# A nanobody on the helices of PyrR

The starting design was a 113-residue nanobody lying across a helical face of the bacterial protein PyrR and its neighboring loops. All structures and binding changes described here were computed, not measured.

Target sequence: MNDPLDASALLDQLTTGLTHWLTESHRPDPLMVGIHTGGAWVAEQLHTRLGFKEPLGRLDIAFYRDDFTRIGMHPLVRPSQLPFEIEGRHLVLVDDVLHTGRTIRAALNELFDYGRPASVALAVLIDRGGRELPIVADVIGTMLELPPEQHIKLSGPEPLALAYVKRGTGRENEH

Starting nanobody: QVQLQESGGGLVQAGGSLRLSCAASGNIDDLVNMGWYRQAPGKEREFVAAINTDGFAFYADSVKGRFTISRDNAKNTVYLQMNSLKPEDTAVYYCASGLFQYWGQGTQVTVSS

This is the structural model for those sequences.
């Protein structure tokens, strides 16, 4: 088999893995938060499959990702959509592709502006490596090593599909 | 308070079939996912299968194609149809619900060669 980009199969593995992880970590009444855009699509699938009580939360971090000349010291100008209080709660943060960790750092910065959760777990559909920060996912769909010139893009929301994309074709929303 | 009661376990020859049932009672408003875990002697508990109220089912890789989970929402009962059983399937099977904070007592499944 030489088709490792089956989004449906990876969603199944992520669903099973997250179920097991939540069970073993003893984190009751978890909340789910997806990172726009691809992470929110993945989170929507997981949220429905696992039957979370609260509505899905969504983070928009595009402003932080587009500003390399600023050191990220400015507060978030565009509020995210969190339909719940996060103080003292257990959160599952969801993204589609984990690469450098910079997207996750931005998401955590924004999330903690809303309160102090008891914990934040990270679930991603693909871990492609190439970390620039000490960030690890607690649950993954799969680990995938890519040449530096390739990226993975998730399209959706229905159907979810994964494709390889060559470097230099435009801006990456995952930075 | 939620109570989960398993039934249907037993001894079966390899290649055979069993059907497990799990009935939920009590304060069931929070029971969206229901499913099954299993634990063999000396091993960690492992996920087997789960199903939500809309009928979406998902399975561990080790049982895909052999086990089928189903749900009767009117009876608050889930079923695990286990076909093509292998000695490796021998374990205590536990019903679980509520993002797996509620657990049954377990039912023994033994598959002899």
């Amino acid at each position: 088999m030489n088709d490792p980009l089956d989004a449906s199969a990876l969603l199944d593995q992520l669903t099973t893995g997250l179920t097991h992880w939540l069970t073993e970590s003893h984190r009751p009444d978890p909340l789910m938060v997806g990172i726009h855009t691809g992470g929110a699509w993945v989170a929507e699938q997981l949220h429905t499959r696992l039957g979370f009580k609260e509505p899905l939360g969504r983070l928009d971090i595009a402003f932080y990702r587009d500003d390399f000349t600023r050191i990220g010291m400015h507060p978030l100008v565009r509020p995210s959509q969190l339909p719940f209080e996060i103080e003292g709660r257990h959160l599952v943060l969801v993204d589609d592709v984990l690469h450098t960790g910079r997207t996750i750092r931005a998401a955590l910065n924004e999330l903690f502006d809303y309160g102090r959760p008891a914990s934040v777990a990270l679930a991603v559909l693909i871990d492609r490596g190439g970390r620039e920060l000490p960030i690890v996912a607690d649950v993954i769909g799969t680990m995938l090593e890519l040449p530096p010139e390739q990226h993975i893009k998730l399209s959706g929301p229905e159907p979810l599909a994964l494709a390889y994309v060559k470097r230099g074709t435009g801006r990456e929303n995952e930075h | 308070q939620v109570q989960l009661q398993e039934s249907g376990g037993g001894l079966v020859q390899a290649g055979g079939s069993l059907r497990l049932s799990c009935a939920a009672s009590g304060n069931i408003d929070d029971l969206v996912n229901m499913g099954w875990y299993r634990q063999a002697p000396g091993k960690e508990r492992e996920f087997v299968a789960a199903i939500n109220t809309d009928g979406f089912a998902f399975y561990a890789d080790s049982v895909k194609g052999r086990f089928t989970i189903s749900r009767d929402n009117a009876k608050n009962t889930v079923y695990l149809q286990m076909n093509s059983l292998k000695p490796e399937d021998t374990a205590v099977y536990y019903c679980a619900s509520g993002l797996f904070q509620y657990w049954g007592q377990g039912t023994q499944v033994t598959v002899s060669s």

Residues are numbered sequentially along each chain, not by an antibody scheme. In CDR2, the binder's Phe58 lay across the target's Thr15, Thr16, Thr19 and Leu50, while Phe56 rested on target Arg49. In CDR3, Leu99 touched target Pro30 and Leu50, and Phe100 covered target Thr19 and Thr23. Salt bridges joined CDR1's Asp30 to target Lys53 and the framework's Arg45 to target Glu24.

Each candidate carried mutations in the binder and was compared with the reference, the best design up to that point.

## The face around the target's Leu50

In the N52R+F56V+F58Y candidate, the binder's predicted hold on the target was far weaker. No reliable pose emerged, leaving the new contacts unknown. The mutations altered binder Asn52, which had hydrogen-bonded to the backbone of target Thr48, and both CDR2 phenylalanines, so none could be blamed alone.

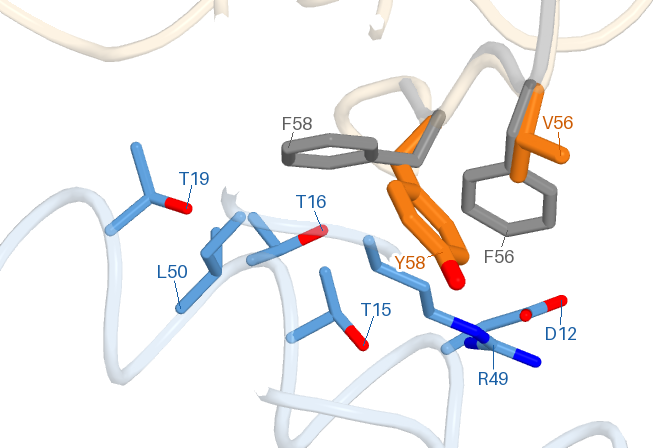
F58Y and F56V overlaid on the earlier pose near target Thr15, Thr19 and Arg49, with old side chains gray, new ones orange and target residues blue. In every panel, a dashed line is a polar contact in that particular model; the description keeps to bonds found in a majority of the models.

Under N33L+L99F, the modelled interface became stronger, and this candidate became the reference. Binder Leu33 gave up asparagine's hydrogen bonds to the backbone of target Arg49 and Leu50, though binder Asn52 gained one to Arg49. Binder Phe99 kept the contacts with target Pro30 and Leu50 and also reached Leu22 and Phe52. Fuller coverage of this hydrophobic patch may have helped, but neither mutation was tested alone.

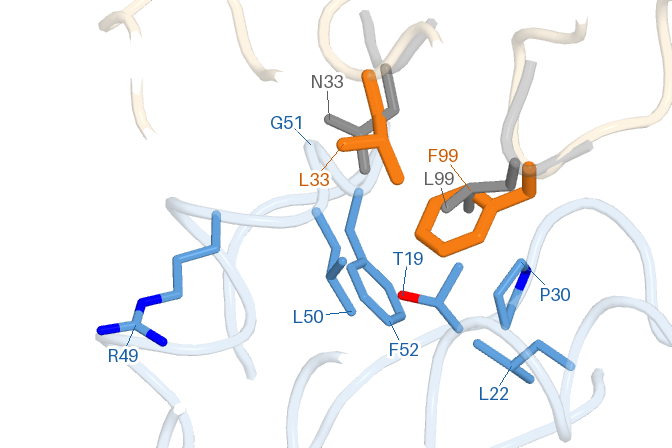
L99F and N33L beside target Leu22, Pro30, Leu50 and Phe52.

The L33D+F58Q+Q101F candidate's predicted affinity decreased sharply, and its pose was uncertain. It put a charge at binder position 33 near target Leu50, made the broadly packed Phe58 polar, and enlarged Gln101, which had only grazed target Pro28. The first two plausibly suited the nonpolar surface poorly.

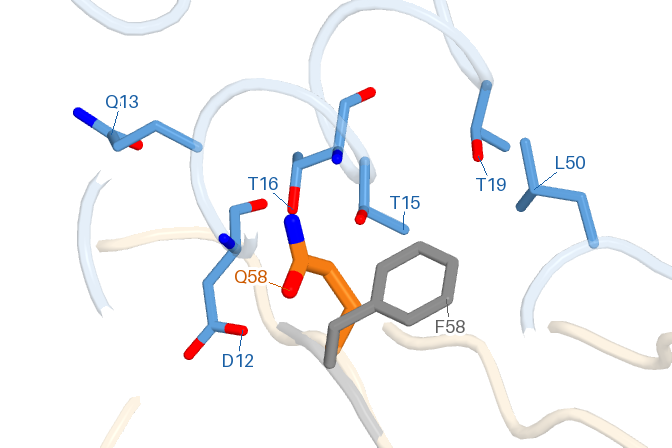
F58Q overlaid on the earlier pose, with target Thr15, Thr16, Thr19 and Leu50.

Against the reference, D30E+F58E+F100Y was predicted to be far weaker. It could not be placed with confidence. Burying glutamate where the binder's Phe58 had covered threonines and a leucine would probably be costly, although the contacts with target Lys53 and Thr23 may also have been disturbed.

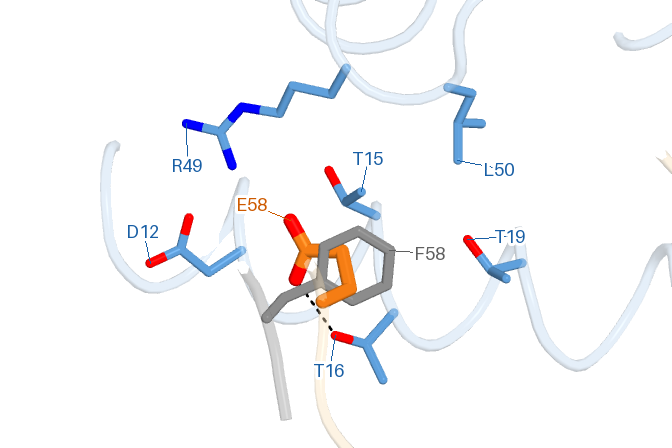
F58E near target Thr15, Thr16, Thr19 and Leu50.

## The CDR1 and CDR3 loops

With I28D, the computed hold on the target was stronger, and the mutation was carried forward. Neither isoleucine nor aspartate at this CDR1 position touched the target consistently, so the contacts did not explain the gain.

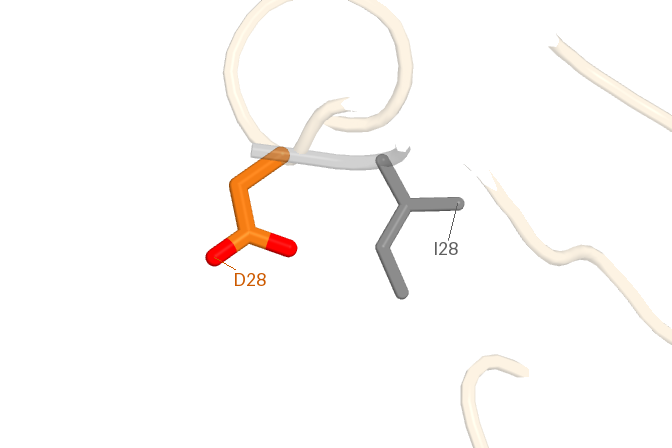
I28D, with no target residue close enough to be drawn.

L33Q+F99D+F100H made the predicted interface far weaker, with no dependable pose. Three hydrophobic binder residues turned polar together: Leu33 on target Leu50, Phe99 on the patch around target Leu22, and Phe100 on target Thr19 and Thr23. Polar groups likely could not repay the cost of shedding water there.

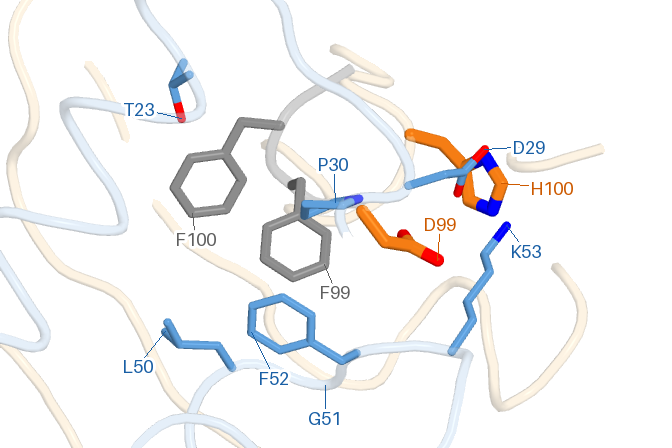
F99D and F100H overlaid on the earlier pose near target Thr23, Pro30, Leu50 and Phe52.

## Over the target's Arg49 and Thr23

The F56Y candidate's predicted affinity was about the same, and the reference stayed. Binder Tyr56 kept phenylalanine's packing against target Arg49, touched Thr15, and added hydrogen bonds to Asp12 and Arg49. Those bonds may have merely replaced bonds to water.

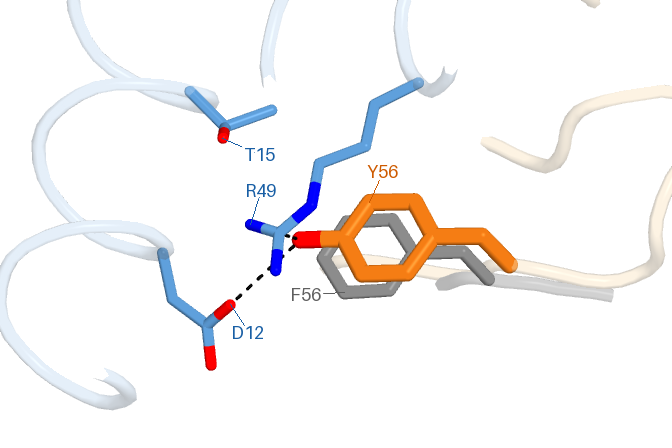
F56Y with target Asp12, Thr15 and Arg49.

Compared with the reference, F56Y+F100L was modelled as weaker. Binder Tyr56 made the same hydrogen bonds, but Leu100 touched only target Thr23, where phenylalanine had also reached Thr19. Binder Phe99 lost contact with target Gly51 too. Since F56Y alone had been neutral, F100L was the likely cause in this setting.

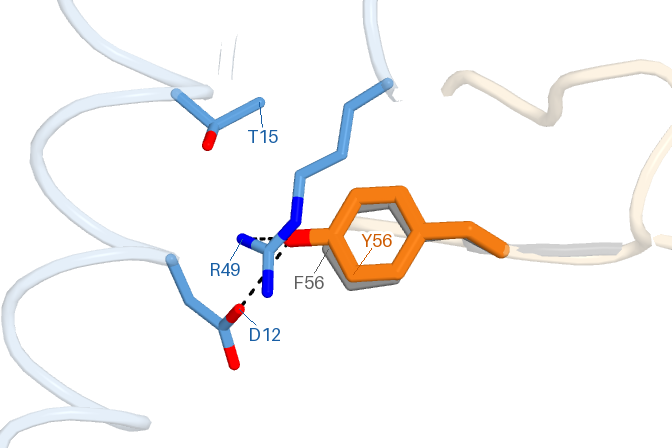
F56Y beside target Asp12, Thr15 and Arg49.

In the F99I+F100L candidate, the predicted hold was stronger, making it the new reference. Binder Ile99 touched fewer residues than phenylalanine, keeping target Leu22 and Pro30, but formed a backbone-to-backbone hydrogen bond with target Asp29. Binder Leu100 packed against target Thr23 and Pro28, while the framework's Phe47 moved its contact from target Thr16 to Thr19. The smaller pair may have let CDR3 settle differently, suggesting that leucine's value at 100 depended on its neighbor.

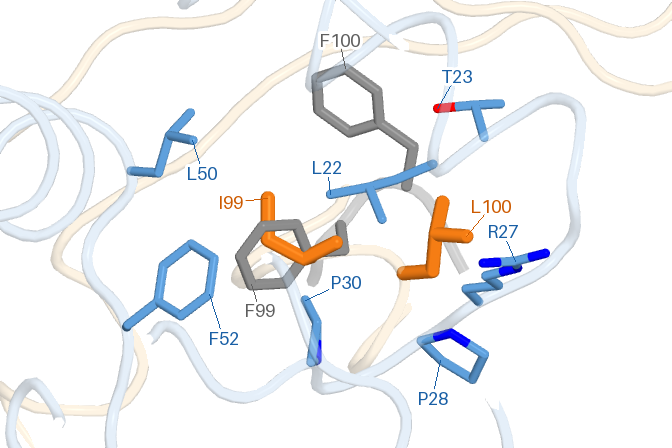
F99I and F100L among target Leu22, Thr23, Pro28 and Pro30.

## CDR2 and the target's Asp12 and Arg49

Under L33T+F56I, the computed interface became far weaker, and no trustworthy pose was found. Binder Leu33 had rested on target Leu50, and Phe56 now spanned target Asp12, Thr15 and Arg49. Both replacements branch close to the backbone and may have lacked the necessary reach.

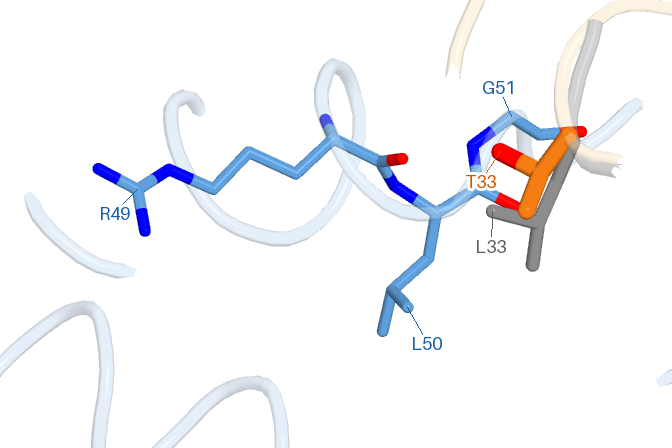
L33T overlaid on the earlier pose near target Arg49, Leu50 and Gly51.

Predicted affinity fell steeply for F56Q+Q101K. Binder Gln56 only brushed target Arg49. Binder Lys101 exchanged glutamine's hydrogen bond with target Asp29 for a salt bridge, but also approached the like-charged target Lys53. Binder Phe58 lost target Thr19 and Leu50, and Ile99 lost Leu22, so the new salt bridge came with looser packing elsewhere.

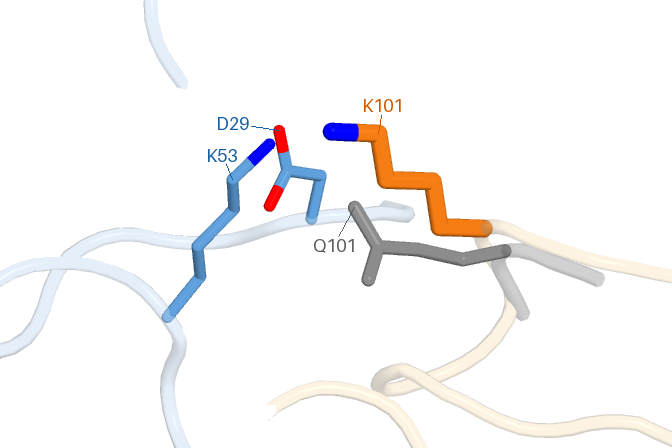
Q101K with target Asp29 and Lys53.

D54Y+F56V+F58L was predicted to bind far more weakly than the reference. Its pose was unresolved. Binder Asp54 had scarcely touched target Thr48, so losing both well-packed CDR2 rings seemed the likelier problem, though the bulky new tyrosine could have contributed.

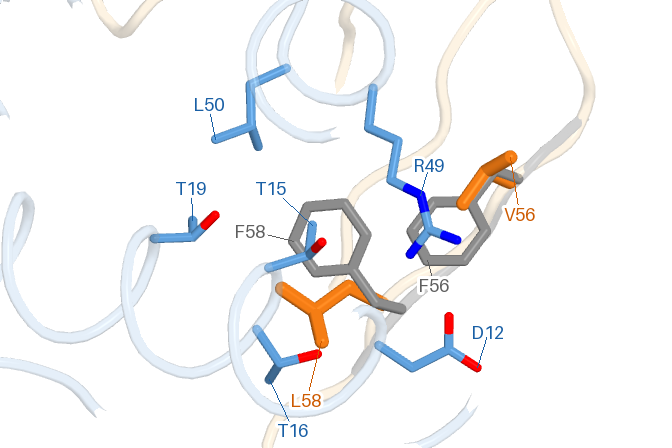
F58L and F56V overlaid on the earlier pose near target Thr15, Thr19, Arg49 and Leu50.

With D54G+F56Y+L100F, the modelled hold was stronger, and this became the reference. Binder Gly54 made no lasting contact, while Tyr56 hydrogen-bonded to target Asp12 and Arg49. The restored Phe100 covered target Thr19 and Thr23, and its backbone hydrogen-bonded to Thr23. Elsewhere, binder Tyr37 gained a hydrogen bond to target His20 and binder Asp29 met target Lys53, although Ile99 lost its backbone bond and its contact with target Pro30. No single mutation could be credited.

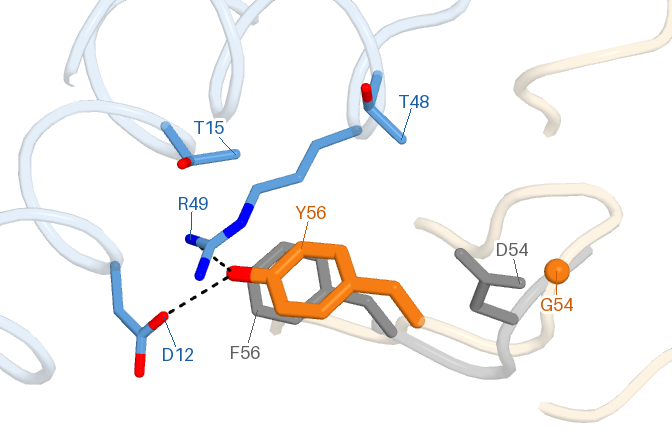
F56Y and D54G near target Asp12, Thr15, Thr48 and Arg49.

Y56N left the predicted interface far weaker. Binder Asn56 lost tyrosine's packing and hydrogen bonds and only grazed target Thr48, and the bond from binder Tyr37 to target His20 disappeared. Because phenylalanine had earlier matched tyrosine, the ring lying against target Arg49 probably mattered more than the hydroxyl.

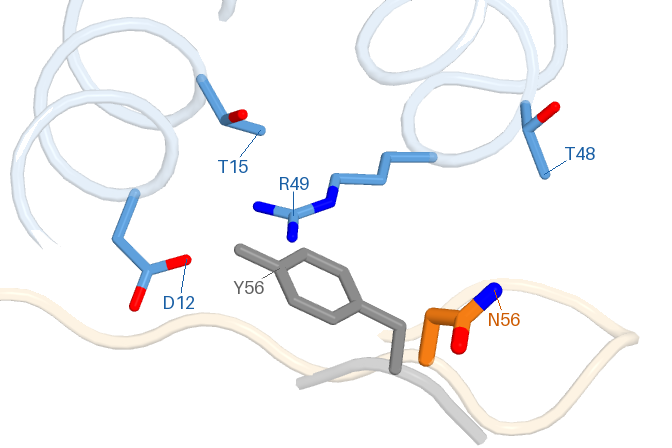
Y56N with target Asp12, Thr15, Thr48 and Arg49.

## The flanks at the target's Lys53 and Thr16

The D30N+L33I candidate's expected affinity dropped greatly. Binder Asn30 offered target Lys53 a hydrogen bond in place of aspartate's salt bridge, while Ile33 still packed against target Leu50. Binder Asp29, Tyr37 and Phe100 also lost contacts. The missing charge was a plausible cause, but the altered shape at 33 could not be excluded.

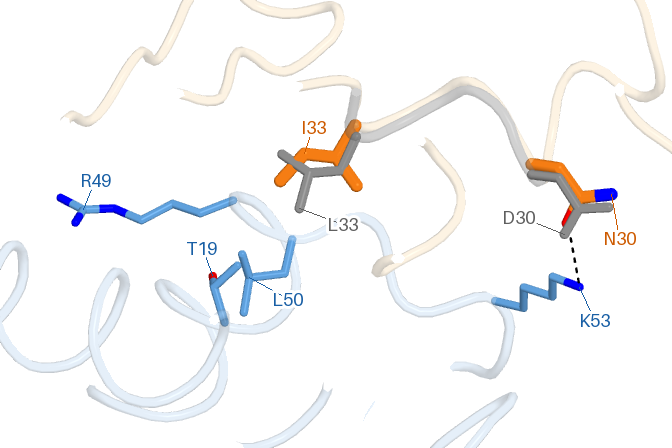
L33I and D30N near target Thr19, Leu50 and Lys53.

Against the reference, Y59F was computed to be roughly equivalent and was not kept. Either ring at this binder position made only glancing contact with target Thr16, so the hydroxyl apparently added little.

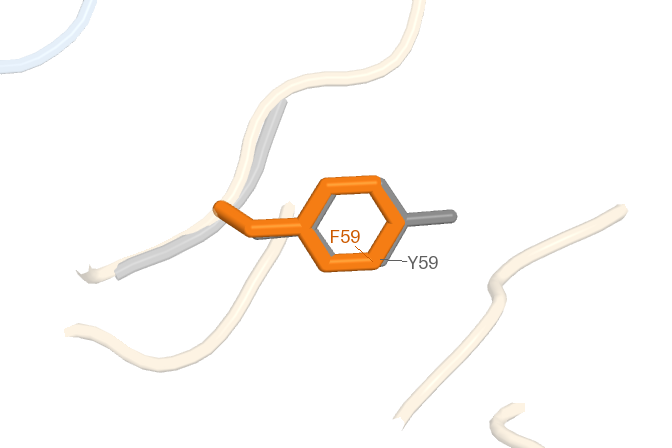
Y59F, with no target residue near enough to be drawn.

In the D29E+Y56V candidate, the predicted hold was far weaker. Binder Glu29 touched target Lys53 as aspartate had. Binder Val56 still met target Arg49 but lost the hydrogen bonds to it and Asp12. Valine's small surface was the likelier culprit, consistent with Y56N.

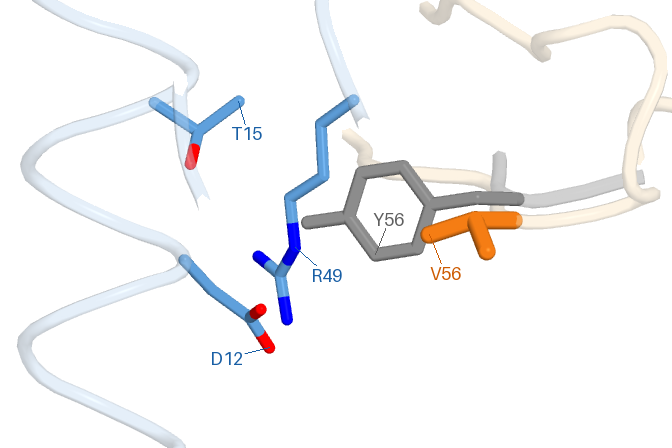
Y56V beside target Asp12, Thr15 and Arg49.

Under D30L, the modelled interface became far weaker. Binder Leu30 lost the salt bridge to target Lys53 and found no stable contact, and binder Asp29, Tyr37 and Phe100 each lost an interaction as well. The salt bridge apparently outweighed any repulsion between binder Asp30 and the nearby target Asp29.

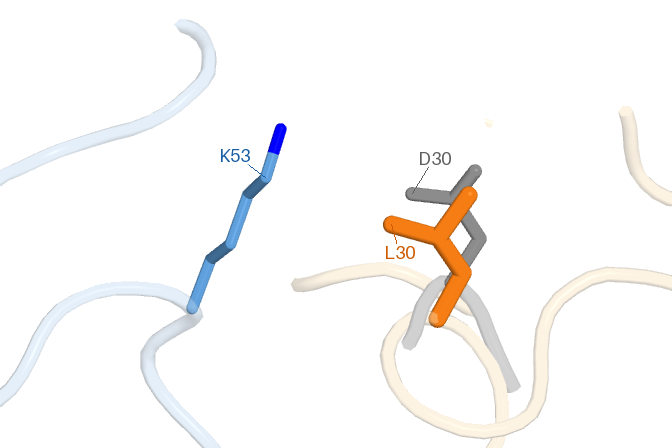
D30L with target Lys53.

## What PyrR wants from a binder

The best design was the D54G+F56Y+L100F candidate, which differed from the start by I28D+N33L+D54G+F56Y+L99I. It had a confidently modelled interface and was predicted to bind far better than the starting nanobody.

Final nanobody: QVQLQESGGGLVQAGGSLRLSCAASGNDDDLVLMGWYRQAPGKEREFVAAINTGGYAFYADSVKGRFTISRDNAKNTVYLQMNSLKPEDTAVYYCASGIFQYWGQGTQVTVSS

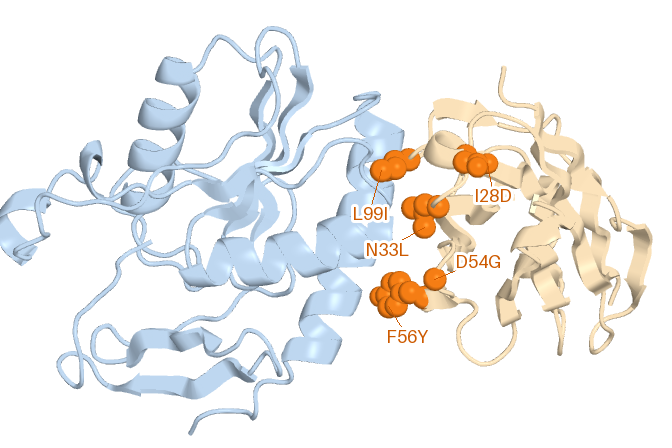
The final complex, with the target pale blue, the binder pale orange and side chains that differ from the start as orange spheres.

The predictions favored an aromatic ring at binder position 56, against target Arg49, and aspartate at 30, paired with target Lys53. Single mutations supported both. They also favored keeping Phe58 across the target's threonines and Leu50, though it was only ever replaced alongside other changes.

The target's patch of Leu22, Leu50 and Phe52 suited hydrophobic partners, with leucine at binder 33 and isoleucine at 99. Phenylalanine at 100 covered target Thr19 and Thr23, while leucine there fared well only beside Ile99. Aspartate at binder 28 helped without any steady contact, and the framework's Tyr37, Arg45, Phe47 and Trp103 supported the interface but were never varied.

The predictions argued against removing the ring at 56 or the charge at 30 and, less directly, against putting polar or charged side chains at 58 and 99. New hydrogen bonds or salt bridges did not by themselves ensure a predicted gain.